Mutating a nanobody against a DUF1801 domain-containing protein

The target was a DUF1801 domain-containing protein from Bacteroidota, or possibly one domain of it: MTVQEQISEYINSHPEPQRADLQELHRIILELIPDCKLMFIDDEKNDERPTFSHARIGYGLRFTEDMATIPREYPKIEMDASSYGITIAINELHDKTYLMRTFGEKIGKASITGLFIKFKELKDINIETLEAAIRYSYEQNS

The starting nanobody, numbered sequentially along its chain, was: QVQLVESGGGLVQVGGSLRLSCVVSGSNFSKYAVGWYRQAPGKRREMVADILRDGFPIYAGSVKGRFTISRDNAKKTSYLQMNNVKPEDTGVYYCRLISRPSYWGQGTQVTVSS

Folding the sequences together gives this model.
Amino acid sequence: MTVQEQISEYINSHPEPQRADLQELHRIILELIPDCKLMFIDDEKNDERPTFSHARIGYGLRFTEDMATIPREYPKIEMDASSYGITIAINELHDKTYLMRTFGEKIGKASITGLFIKFKELKDINIETLEAAIRYSYEQNS
Amino acid sequence: QVQLVESGGGLVQVGGSLRLSCVVSGSNFSKYAVGWYRQAPGKRREMVADILRDGFPIYAGSVKGRFTISRDNAKKTSYLQMNNVKPEDTGVYYCRLISRPSYWGQGTQVTVSS
């Protein structure tokens, strides 16, 4: 099964309106980051992620510089959904206060915590603001 | 064909002010955000400010409080007001129509002298 097939199956497994919202968000992210590497990640719950889903879609490729000598591949942007809502993670930001300070008043009905933007439905979000957050973060580290 | 033409660049003293303009033709200007970027010699082009379709501005930390971005949809123009300029503001300033694909102007030189 290709990554694209895994992503399609993941999106289609969600009830409306989440299915439609995920499909639209997927399209938007691909337009903002053309030719990015797609990933589908399905692992055990990560205690460092404030999310309720083991599976997620990854966009773009980064390497962390840590104490280990082995480079690790991580997505630049991640998206997941559960019955509690949709989460978009922006993994390129080093300043964990930036998203809230810059976009918090304009983003709409969302919760911003560190690198995570959480919301129930896409109609509750100022889409242009979300696009700007993704574009700004991706372009700073590209 | 989409075209962007920047103007208003030039020589300015440290602490002075300049106003840059970007006129956009050949597009539905009001449909898209507009950005201003700058590039110093030997450096990568960096974002300075974006202005969303509804007029909400976004600034790089290095210019927040000194620069003001605005737009006039009727004139299909974006403005960058540069106040209290510093030597590090020297570079070529480009406007960008944030469409898919994006379109860029040819740039206008800003030189800050002491």

All structures and effects on binding described here were predicted by computation, and none was measured.

The first variant carried I58G in the nanobody's CDR2, where Ile58 rested against Thr102 and Phe103 on a target helix. It ranked far worse than the starting design. The model could not place it reliably on the target, probably because glycine left no side chain to cover that partly nonpolar surface.

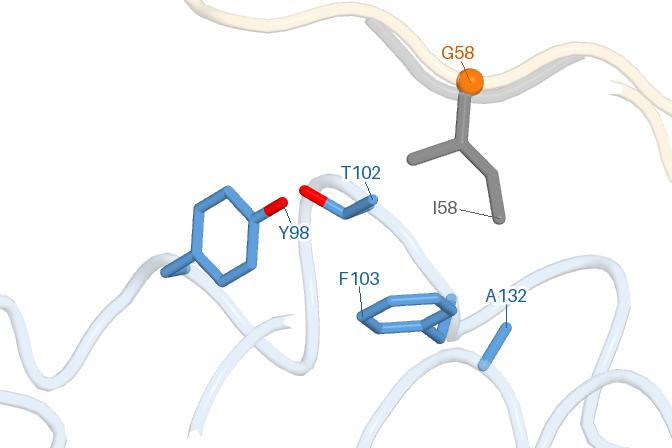
I58G, overlaid on the earlier pose near target Thr102 and Phe103, with the old side chain gray, the new residue orange and the target's residues blue. The close-ups each come from a single predicted structure, whose polar contacts are dashed; the text counts only contacts that most of the models share.

In CDR3, I98F and R100W were tried together. Ile98 lay against target Arg135, while Arg100 formed salt bridges with target Glu31 and Glu131. The pair came out far behind in the prediction, with no dependable binding position. Lost charge pairing or crowding by the aromatic rings could have been responsible.

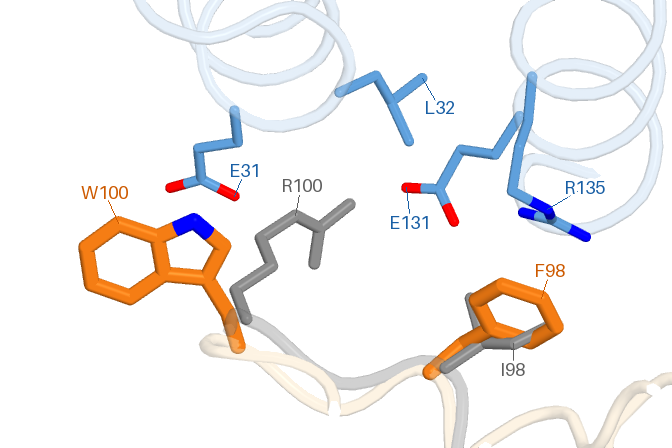
I98F and R100W, overlaid on the earlier pose near target Glu31, Glu131 and Arg135.

D50Q and F56D both altered CDR2, where Asp50 made a salt bridge with target Arg135 and Phe56 leaned on target Lys106. This variant ranked far worse, and its placement was uncertain. It gave up both a charge partner and a nonpolar contact, and either loss might have mattered.

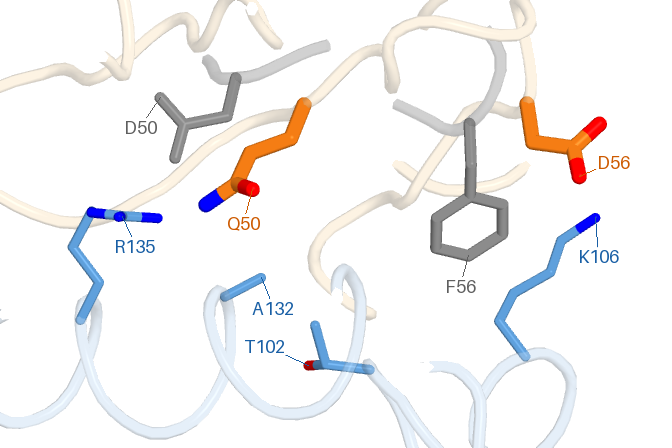
D50Q and F56D with target Thr102, Lys106, Ala132 and Arg135.

D50E lengthened the acidic side chain that paired with target Arg135. The variant ranked better and became the running best. Glu50 made the same salt bridge, so the contacts alone did not explain the gain, although the extra methylene may have let the charges meet more comfortably.

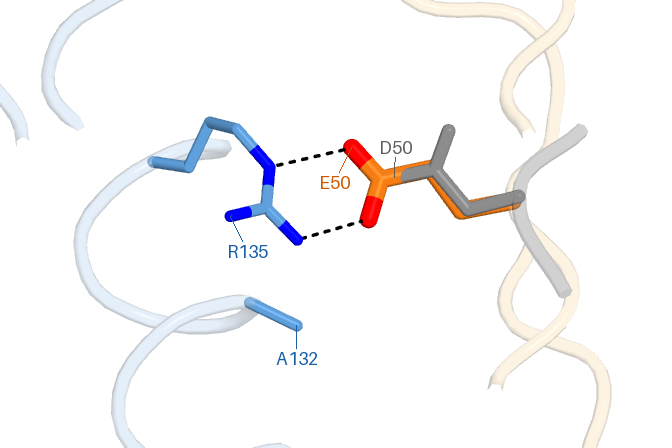
D50E beside target Ala132 and Arg135.

With Glu50 in place, D54N removed a charge from CDR2. Asp54 formed a salt bridge with Lys106 in a target loop but also sat near the like-charged target Glu128. The mutation came out behind in the prediction. Asn54 only grazed Glu128, suggesting that in this setting the lost attraction outweighed any relief from repulsion.

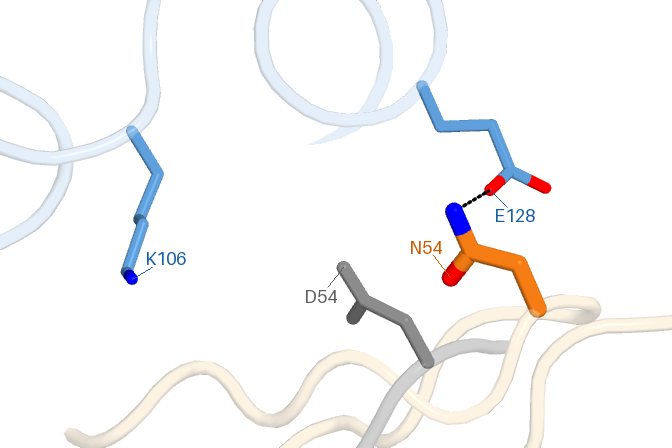
D54N with target Lys106 and Glu128.

The next variant combined K31S, at a CDR1 residue with no lasting target contact, with D54N, again replacing the partner of target Lys106. It ranked worse than the running best. Ser31 found no partner and Asn54 only brushed target Glu128, so the missing salt bridge remained the likely cause.

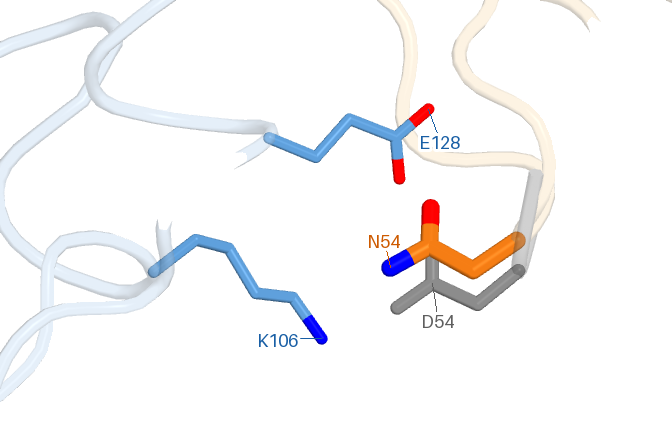
D54N in the variant containing K31S, with target Lys106 and Glu128.

F56L replaced the aromatic ring lying against target Lys106 with a smaller, branched side chain. The prediction put this variant behind. Leu56 still touched Lys106, but in these surroundings it may have covered the lysine's hydrocarbon stem less well.

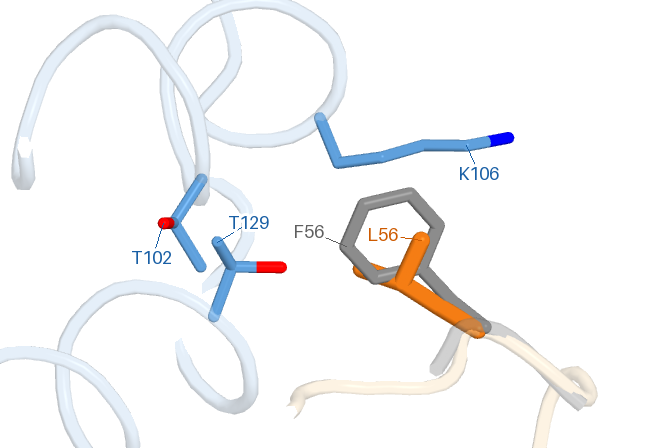
F56L near target Thr102, Lys106 and Thr129.

E50D, L52P and Y59A were then introduced into CDR2. Glu50 paired with target Arg135, Leu52 lay against target Glu128, and Tyr59 made a backbone hydrogen bond to target Tyr98. The variant ranked far worse, and no trustworthy complex emerged. Besides undoing the earlier gain, it might have distorted the loop through proline or lost structural support from the tyrosine ring.

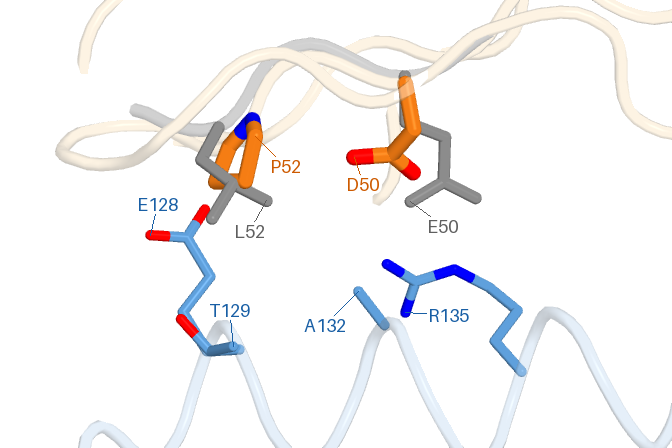
E50D and L52P, overlaid on the earlier pose near target Glu128, Thr129, Ala132 and Arg135.

Another CDR2 variant joined R53K with I58T. Arg53 held target Glu128 through a salt bridge, a backbone hydrogen bond and close contact, while Ile58 covered target Thr102 and Phe103. The combination fell far behind in the prediction and could not be docked with confidence. Lysine kept the charge, which made the smaller, more polar Thr58 a plausible culprit, as with Gly58, but neither mutation was tested alone.

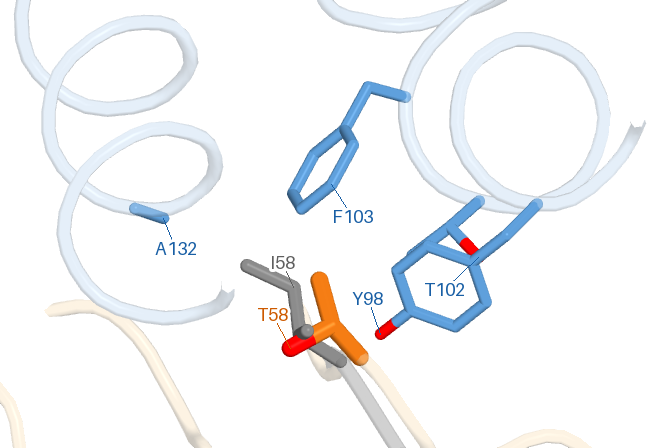
I58T near target Tyr98, Thr102, Phe103 and Ala132.

F56D, now by itself, put an acid in place of the ring that rested on target Lys106. It ranked far worse, leaving the binding position unresolved. Although aspartate could in principle pair with lysine, the site seemed to need nonpolar contact, and another acid near the nanobody's Asp54 may have added repulsion.

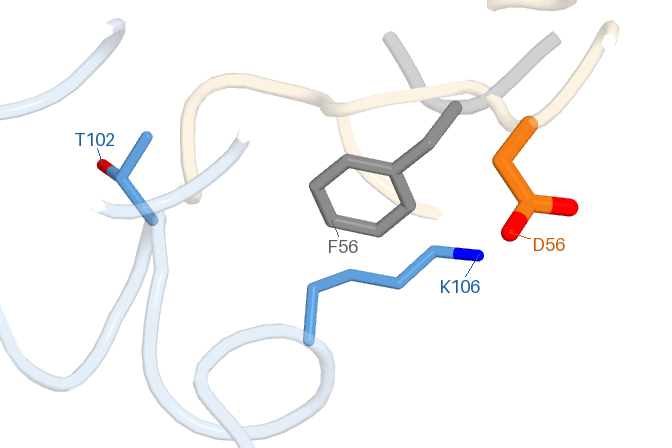
F56D beside target Thr102 and Lys106.

Y59S in CDR2 was paired with R96G in CDR3. The backbone of Tyr59 bonded to target Tyr98, and Arg96 formed a salt bridge with target Glu139 while lying near the positive target Arg135. This variant came out far behind in the prediction, without a settled pose. Losing the salt bridge or the support of either large side chain could have explained it.

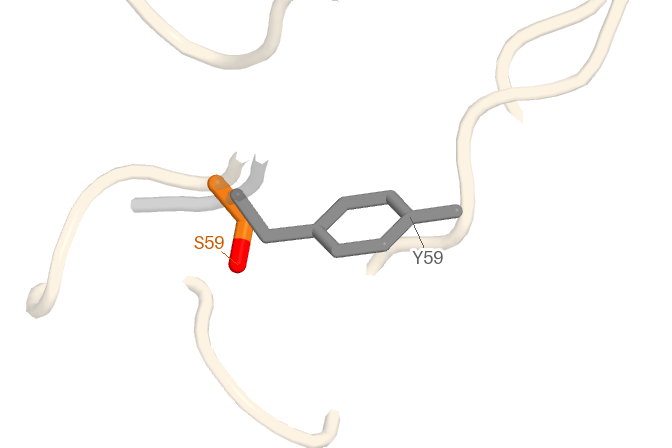
Y59S, with no target residue close enough to be drawn.

E50D and L52I shortened the partner of target Arg135 and moved the branch point of the side chain touching target Glu128. Together they ranked worse. Ile52 still met Glu128, but Asp50 had no persistent contact, and the nanobody's Tyr59 lost its backbone bond to target Tyr98. Since Asp50 had reached Arg135 in the starting design, Ile52 may have shifted the loop.

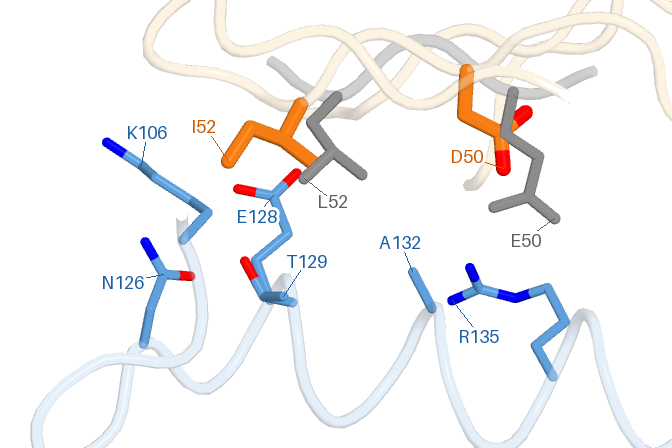
E50D and L52I with target residues including Glu128, Ala132 and Arg135.

D54N and F56L were next combined with P101K in CDR3. Asp54 paired with target Lys106 and lay near target Glu128, Phe56 leaned on Lys106, and Pro101 had no regular target contact. The variant came out ahead in the prediction, and all three mutations entered the running best.

Asn54 now lay against Lys106, made backbone hydrogen bonds with Lys106 and Glu128, and hydrogen-bonded to target Asn126 and Thr129. Leu56 reached target Phe103 as well as Lys106, and Leu52 gained contact with target Ala132. D54N and F56L had each ranked worse alone, so the smaller leucine may have let the loop settle where the neutral amide could bond. Lys101 found no steady partner, but an indirect contribution could not be excluded.

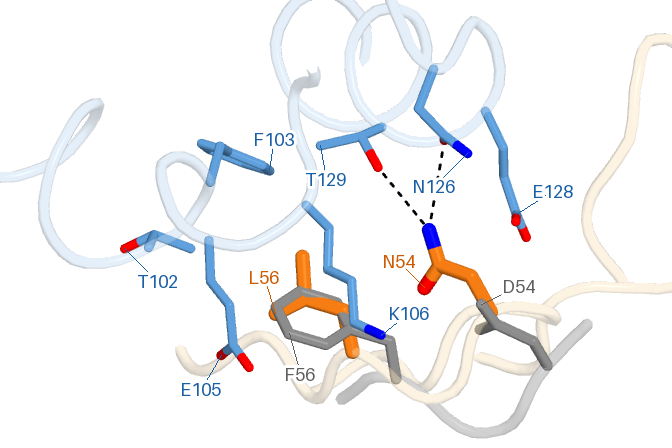
D54N and F56L with target residues including Phe103, Lys106, Asn126, Glu128 and Thr129.

On this new background, L56M replaced the leucine touching target Phe103 and Lys106 with a flexible, unbranched side chain. The result ranked far worse. Met56 kept only the Lys106 contact, while Asn54 lost its hold on Lys106 and its hydrogen bond to target Asn126. The shape at position 56 thus appeared to influence how its neighbor was seated.

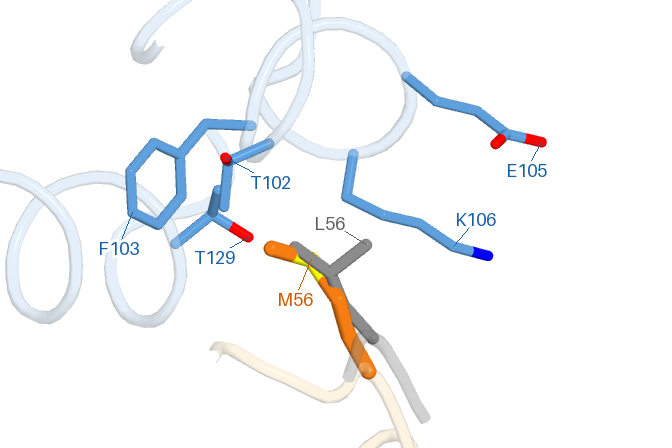
L56M near target Thr102, Phe103, Glu105, Lys106 and Thr129.

S30D and V34A changed CDR1 residues that had no sustained contact with the target. The variant ranked better and became the running best. Neither new residue engaged the target steadily, although the nanobody's Leu52 gained contact with target Thr129. The effect was presumably indirect and could not be assigned to either mutation.

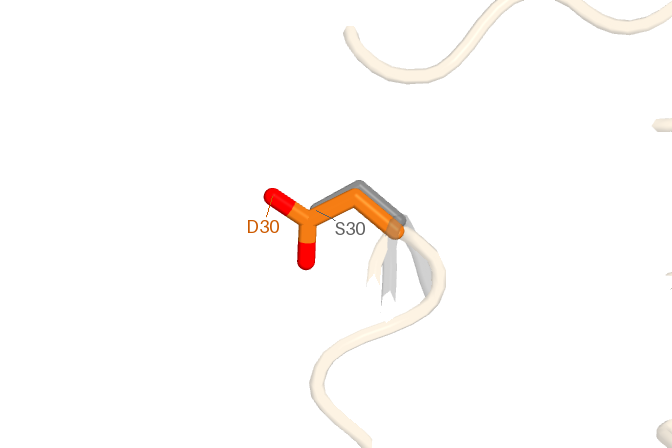
S30D, with no target residue close enough to be drawn.

That variant was the best overall, carrying S30D, V34A, D50E, D54N, F56L and P101K. It ranked far better than the starting design, and its interface was predicted with moderate confidence.

Its sequence was: QVQLVESGGGLVQVGGSLRLSCVVSGSNFDKYAAGWYRQAPGKRREMVAEILRNGLPIYAGSVKGRFTISRDNAKKTSYLQMNNVKPEDTGVYYCRLISRKSYWGQGTQVTVSS

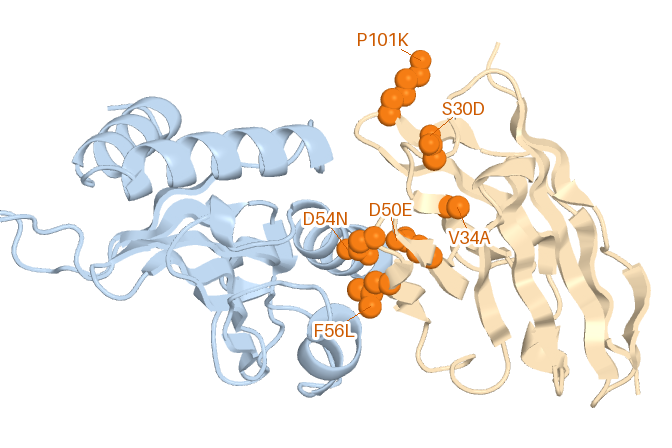
The final complex, with the target pale blue, the nanobody pale orange and the side chains that differ from the start as orange spheres.

For this target, the predictions favored an interface centered on CDR2. They preferred an acid at nanobody position 50, glutamate over aspartate, facing target Arg135, and a sizable nonpolar side chain such as Ile58 over target Thr102 and Phe103. Leu52 lay along target Glu128, Thr129 and Ala132, with Arg53 supplying a countercharge to Glu128. Around target Lys106, the favored arrangement was a hydrogen-bonding Asn54 beside a branched Leu56, a pair tested only alongside Lys101.

The best design also kept Arg96 and Arg100 opposite target Glu139 and Glu31, Ile98 against target Arg135, and the backbone bond from Tyr59 to target Tyr98. In the framework, Met47 met target Tyr136 and Gln140, and Arg44 bonded to target Ser142. None of these nanobody positions was varied alone, so their individual importance remained uncertain.

The predictions argued against glycine at position 58, aspartate or methionine at 56, and introducing Asn54 or Leu56 singly. Combinations that removed the CDR3 arginines, trimmed Tyr59, or put proline at 52 or threonine at 58 also fared poorly. Overall, the modelled binding was best when charge pairs along the target's helices accompanied a close fit of nonpolar and hydrogen-bonding side chains around Phe103 and Lys106.